# Reading a nanobody interface on a Morchella barrel protein

The target was a stress-response A/B barrel domain-containing protein from the morel genus Morchella, and the sequence used may be just one domain of it. The site was a largely helical surface mixing hydrophobic and charged side chains.

Target sequence: MTITHIVMLKYPEGTSEATIKQTLDDAIALKSTCLHPKTGKPYMLSVKAGRDNSPEGIQNGFTHLFVMEFENAEDRDYYVAKDPVHQVYVKMLGALPIGAVMVMDFEGGCY

Starting binder, a 113-residue nanobody (VHH): DVQLVESGGGLVQPGGSLRLSCAASESISKDRLMAWYRQGPGEQRELVAVIFNDRATGYADSVKGRFTISRDNAKNMVYLLMSNLRPEDTAVYYCNRLPREPWGQGTQVTVSS

Residues are numbered sequentially along each chain, not by an antibody scheme. Every substitution was made in the binder, and each candidate was built on and compared with the best design so far, the parent sequence. However plausible they look, all structures and binding effects here were computed, not measured.

## 1. Gly58→Glu

Gly58, in CDR2, only grazed the target's Pro84, Gln87 and Val88. With glutamate there, predicted affinity fell far below the parent's. No reliable pose emerged, perhaps because a side chain had little room so close to the target helix.

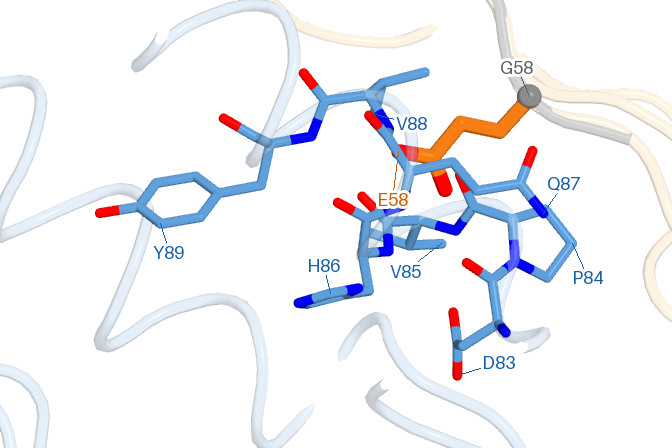
Gly58→Glu overlaid on the parent's pose near target Pro84, Gln87 and Val88, with the old residue gray, the new one orange and the target's residues blue. In every panel, a dashed line is a polar contact in that particular model; the text goes by what most predictions agree on, which may be fewer bonds.

## 2. Arg32→Pro and Leu98→Ile

Arg32 in CDR1 lay against target Gln22 and formed a salt bridge with target Asp26, while Leu98 in CDR3 brushed target Thr33. The doubly substituted complex was predicted to be looser than the parent's. Its pose was uncertain. Proline cannot form that salt bridge, a plausible cost, but the two effects could not be separated.

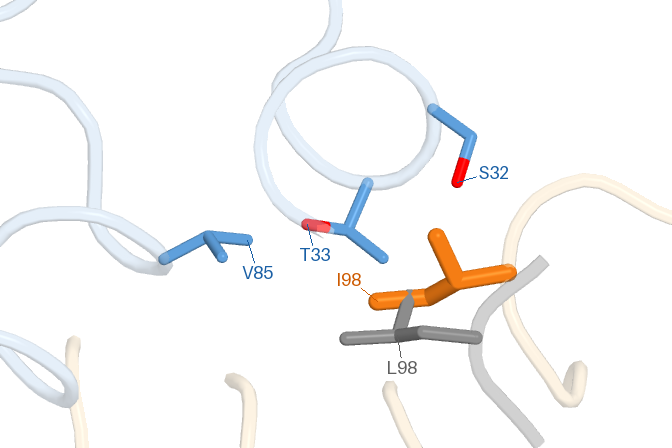
Leu98→Ile near target Ser32, Thr33 and Val85.

## 3. Gly58→Trp

This candidate put the largest side chain where glycine had skimmed target Pro84, Gln87 and Val88. The computed call was weaker binding. The binder again could not be placed with confidence. With both a charged and an aromatic replacement faring badly, lack of space seemed the likely problem.

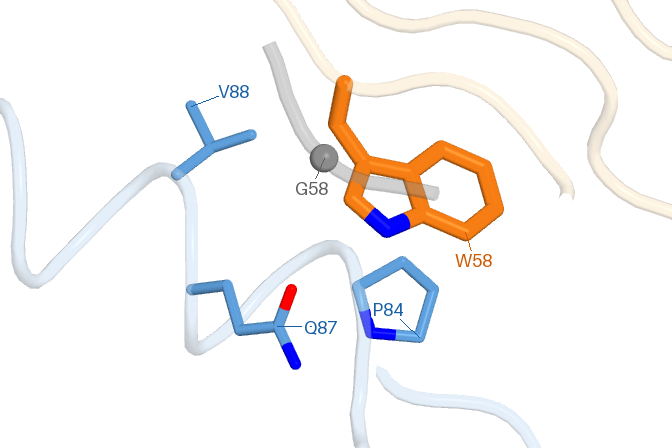
Gly58→Trp near target Pro84, Gln87 and Val88.

## 4. Asp54→Asn

Asp54, in CDR2, had no consistent contact with the target. Predicted affinity stayed about level, and the parent was kept. Asparagine found no partner either, so the charge here probably mattered little.

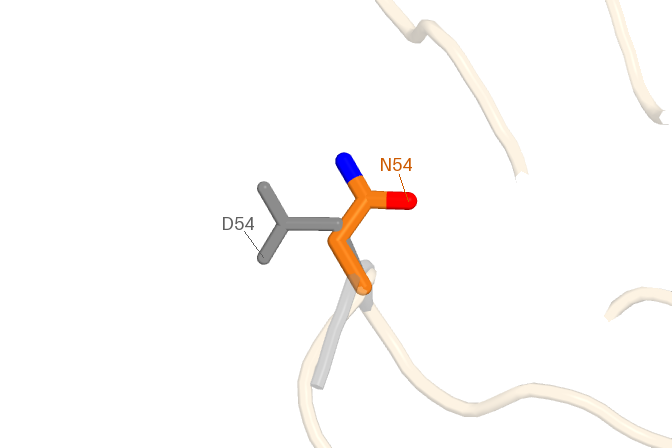
Asp54→Asn, with no target residue close enough to draw.

## 5. Ala56→Phe

Ala56, also in CDR2, rested against target Lys91. The modelled complex with phenylalanine was far tighter, and this candidate became the parent sequence. The ring kept the Lys91 contact and reached target Val88, Met92 and Ala95. It probably covered a hydrophobic patch that alanine's methyl group had been too small to bury.

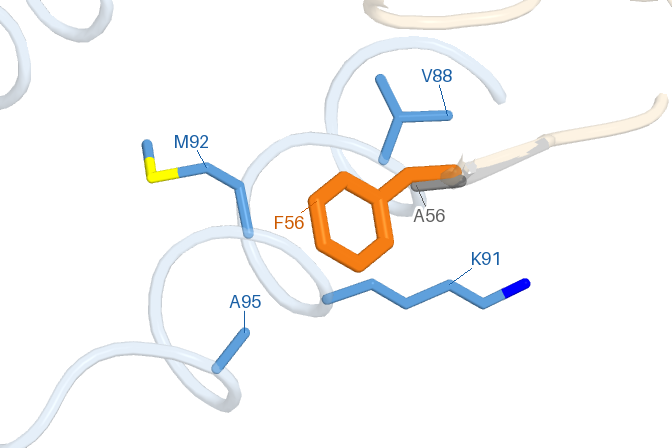
Ala56→Phe among target Val88, Lys91, Met92 and Ala95.

## 6. Phe52→Asn

In the new parent, CDR2's Phe52 touched target Asp26, Val88 and Met92. Asparagine was predicted to bind far more strongly and was carried forward. It touched only Val88, and the binder's Val50 and Phe56 both lost contact with that target residue. These losses did not explain the gain, though a smaller residue may have relieved crowding beside Phe56.

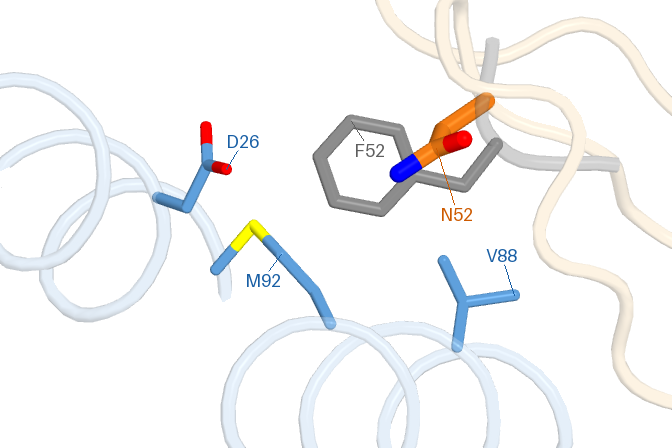
Phe52→Asn near target Asp26, Val88 and Met92.

## 7. Leu33→Gly

The binder's Leu33, in CDR1, sat against the target's Thr33. Predicted affinity dropped sharply with glycine. No dependable pose was found. Removing the side chain may have left a gap and made the loop more flexible.

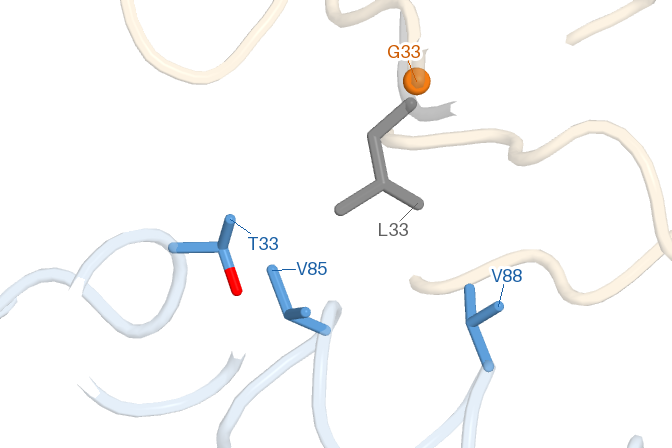
Leu33→Gly overlaid on the parent's pose near target Thr33, Val85 and Val88.

## 8. Val50→Thr

Val50, in CDR2, nestled against target Pro84 and Val85. The threonine complex was expected to be much looser than the parent's. Its geometry was unresolved. Threonine is nearly valine's shape, so the likely cost was a hydroxyl placed against nonpolar surface.

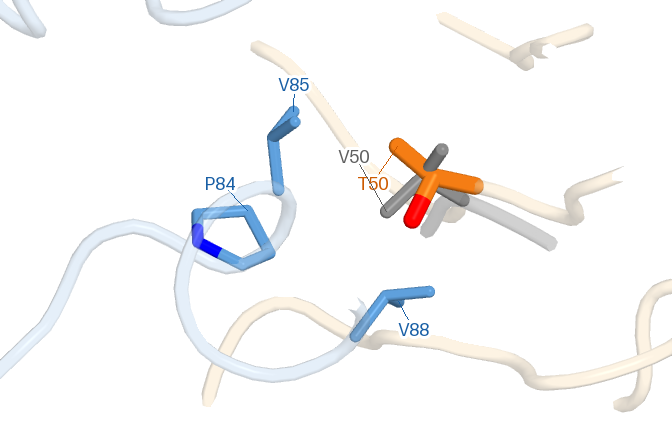
Val50→Thr near target Pro84, Val85 and Val88.

## 9. Val50→Trp

The same valine, facing target Pro84 and Val85, was next exchanged for tryptophan. The prediction was far weaker binding. Once more no trustworthy pose appeared. Taken with threonine, this suggested a spot that needed a side chain both nonpolar and small.

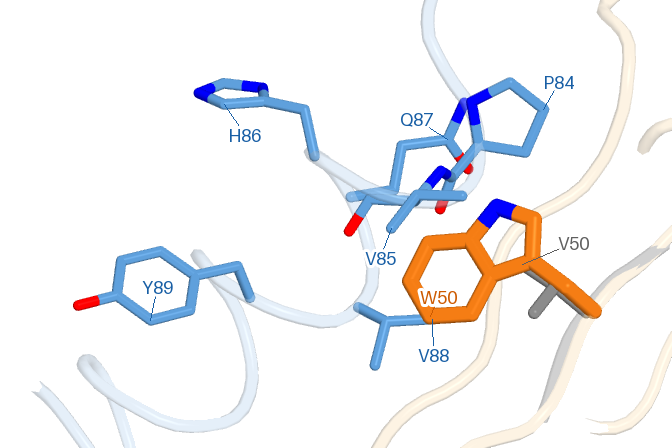
Val50→Trp overlaid on the parent's pose near target Pro84, Val85 and Val88.

## 10. Asn52→Asp

The binder's Asn52 touched target Val88. With aspartate, computed affinity diminished. The contact survived, so the charge was the likely cause: a carboxylate is costlier than an amide to bury beside a hydrophobic residue.

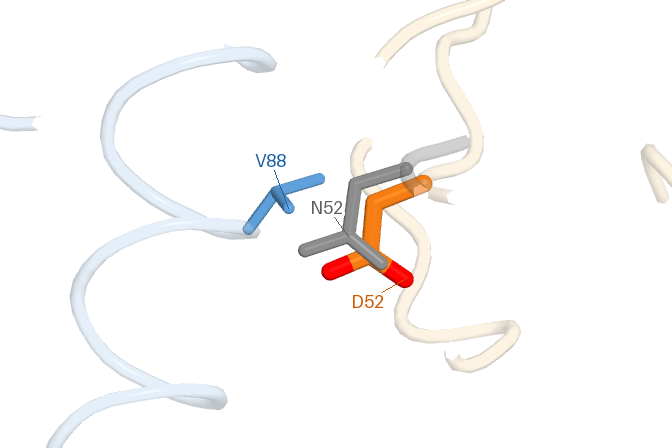
Asn52→Asp beside target Val88.

## 11. Thr57→Glu

Thr57, in CDR2, hydrogen-bonded through its backbone to target Lys91. The glutamate complex was predicted to be about as tight as the parent's, and the parent stayed. The bond persisted, as suits an interaction that does not use the binder's side chain.

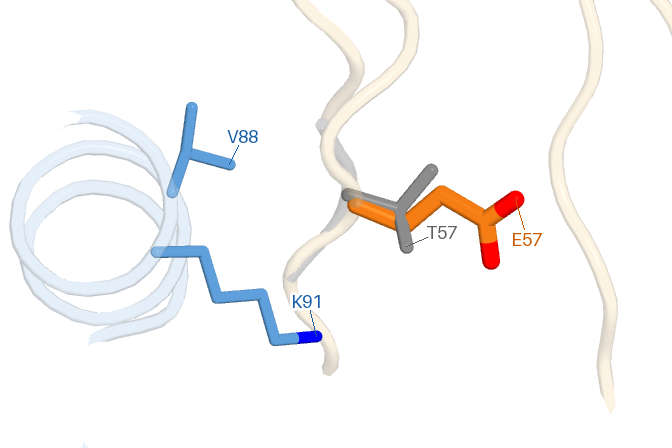
Thr57→Glu near target Val88 and Lys91.

## 12. Leu33→Arg

Here arginine replaced the leucine that leaned on target Thr33. Binding was computed to weaken greatly. Arginine gave up that contact for a salt bridge with target Asp26, and the binder's Val50 regained target Val88. The new ion pair apparently did not repay the lost packing and a charge brought near hydrophobic surface.

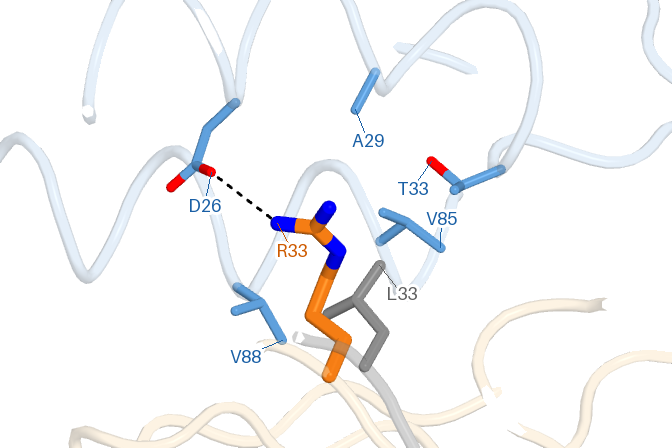
Leu33→Arg near target Asp26, Thr33, Val85 and Val88.

## 13. Asn52→Ile and Thr57→Ala

The binder's Asn52 had touched target Val88, and its Thr57 had made the backbone bond to target Lys91. Together, the substitutions cut predicted affinity steeply. Both contacts remained, while binder Tyr37 gained target Leu35 and binder Val50 gained target Val88, so the contacts offered no explanation. The tolerance of position 57 for glutamate pointed toward Ile52, but neither change was tested alone.

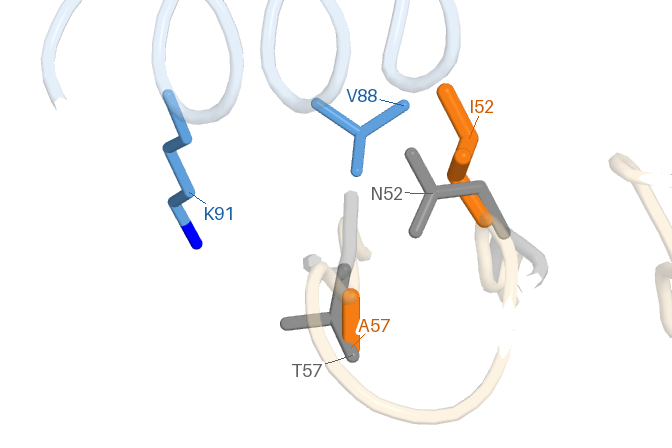
Asn52→Ile and Thr57→Ala near target Val88 and Lys91.

## 14. Ser29→Leu

Ser29, in CDR1, made no lasting contact with the target. The leucine complex was modelled as looser than the parent's. Leucine did not engage the target either, leaving the result unexplained by contacts.

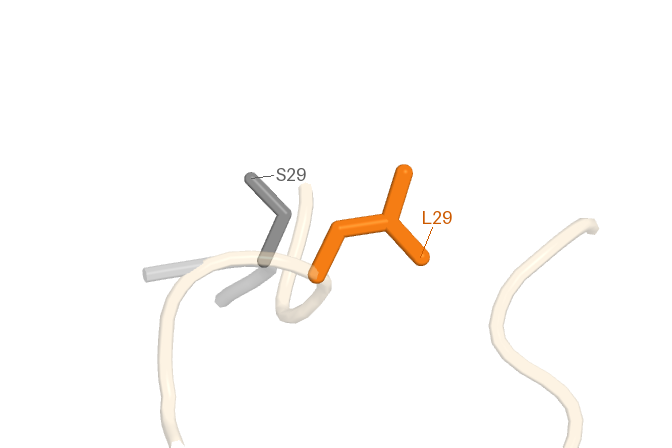
Ser29→Leu, with no target residue close enough to draw.

## 15. Leu33→Val and Leu98→Tyr

Both binder leucines lay against target Thr33. The forecast for the pair was weaker binding. Val33 had no stable contact, whereas Tyr98 hydrogen-bonded to the backbone of target Thr33 and touched target Thr33, Leu35 and Val85. Binder Thr57 gained a hydrogen bond to target Lys91, and binder Arg32 slipped off target Gln22. The CDR1 losses may have outweighed the gains, though neither substitution was isolated.

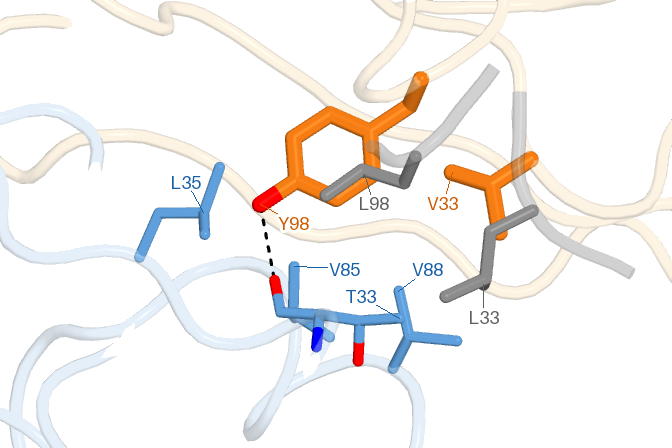
Leu33→Val and Leu98→Tyr near target Thr33, Leu35, Val85 and Val88.

## 16. Leu33→Ile

The leucine against target Thr33 was swapped for its isomer. Predicted affinity fell a long way. Isoleucine lost Thr33 and only grazed target Val88, which the binder's Val50 also picked up. Like valine, it branches next to the backbone, a shape that seemed poorly suited to reaching Thr33.

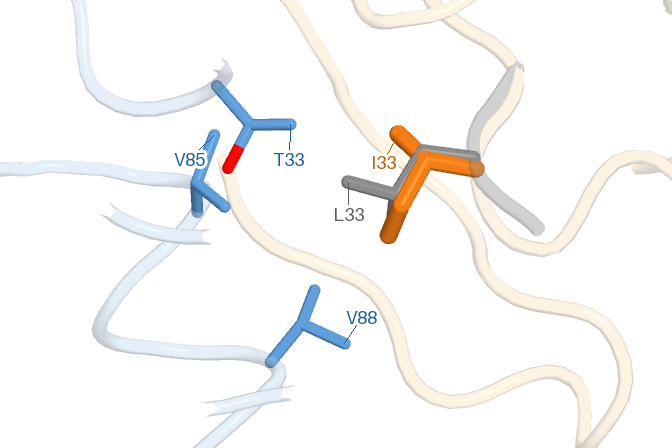
Leu33→Ile near target Thr33, Val85 and Val88.

## 17. Thr57→Asp

This candidate returned to the threonine whose backbone bonded to target Lys91. The modelled complex was essentially as tight as before, so the parent remained. Aspartate kept the bond and added a salt bridge to Lys91. Water may have competed well enough for those charges to cancel any benefit.

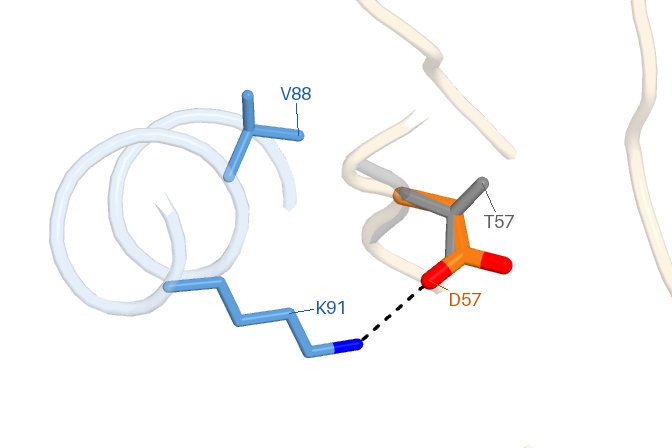
Thr57→Asp near target Val88 and Lys91.

## 18. Leu33→Tyr and Arg100→Pro

The binder's Leu33 met target Thr33, while Arg100 in CDR3 had no regular partner. Binding was predicted to improve, and the pair entered the parent sequence. Tyr33 held target Thr33 and extended to target Val85. Pro100 brushed target Leu35, and binder Pro99 settled against target Thr33. Broader packing by the ring and a stiffer CDR3 were both plausible contributors, and neither could be credited alone.

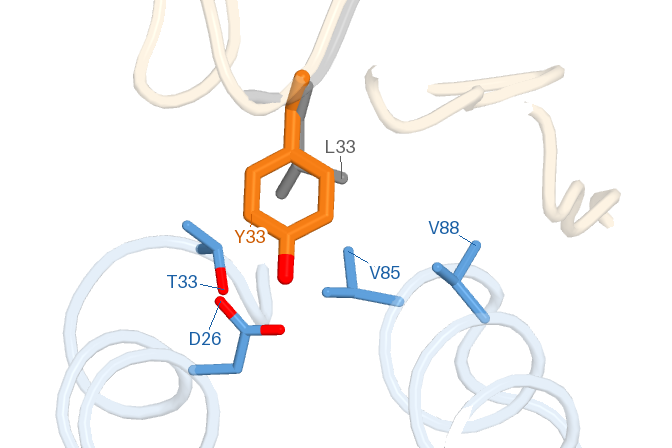
Leu33→Tyr near target Asp26, Thr33, Val85 and Val88.

## 19. Arg32→Leu

The binder's Arg32 still lay along target Gln22 and paired with target Asp26. With leucine, predicted affinity declined. Leucine merely skimmed Asp26, although binder Tyr33 gained target Val88 and binder Leu98 gained target Val85. As with proline earlier, the missing salt bridge was a likely cost.

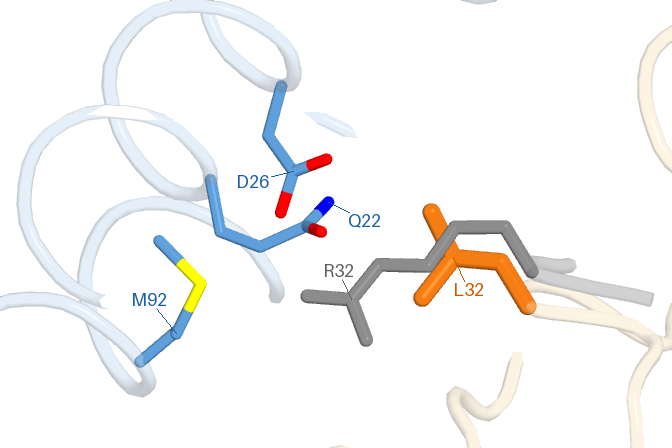
Arg32→Leu near target Gln22, Asp26 and Met92.

## What this target wants

The best design was candidate 18, carrying Leu33→Tyr, Phe52→Asn, Ala56→Phe and Arg100→Pro. It had a confidently modelled interface and was predicted to bind far better than the starting nanobody.

Final sequence: DVQLVESGGGLVQPGGSLRLSCAASESISKDRYMAWYRQGPGEQRELVAVINNDRFTGYADSVKGRFTISRDNAKNMVYLLMSNLRPEDTAVYYCNRLPPEPWGQGTQVTVSS

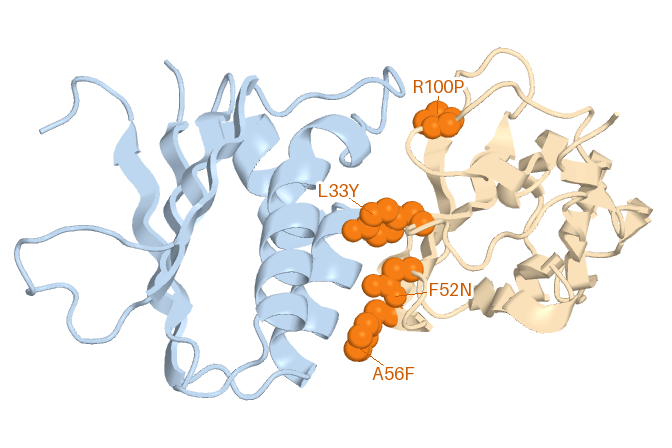
The final complex, with the target pale blue, the binder pale orange and side chains that differ from the start as orange spheres.

In CDR2, the predictions favored an aromatic ring at binder position 56 over target Lys91, Met92 and Ala95, a compact neutral amide at 52 beside target Val88, a small hydrophobe at 50 against target Pro84 and Val85, and glycine at 58. Binder Thr57 and Tyr59 made backbone hydrogen bonds to target Lys91 and Gln87, and position 57 tolerated acidic side chains. In the framework, the untested Leu47 and Asp61 met target Pro84 and Lys82, respectively.

In CDR1, they favored arginine at 32 to pair with target Asp26, and a side chain at 33 that reached target Thr33: leucine, or tyrosine as tested together with Pro100. The binder's Leu98 and Pro99 covered the neighboring patch of target Ser32, Thr33 and Leu35.

They argued against bulk at binder positions 50 and 58, polarity at 50, a large ring or negative charge at 52, leucine at 29 or 32, and glycine, arginine or β-branching at 33. Extra contacts, even salt bridges, did not by themselves improve predicted binding.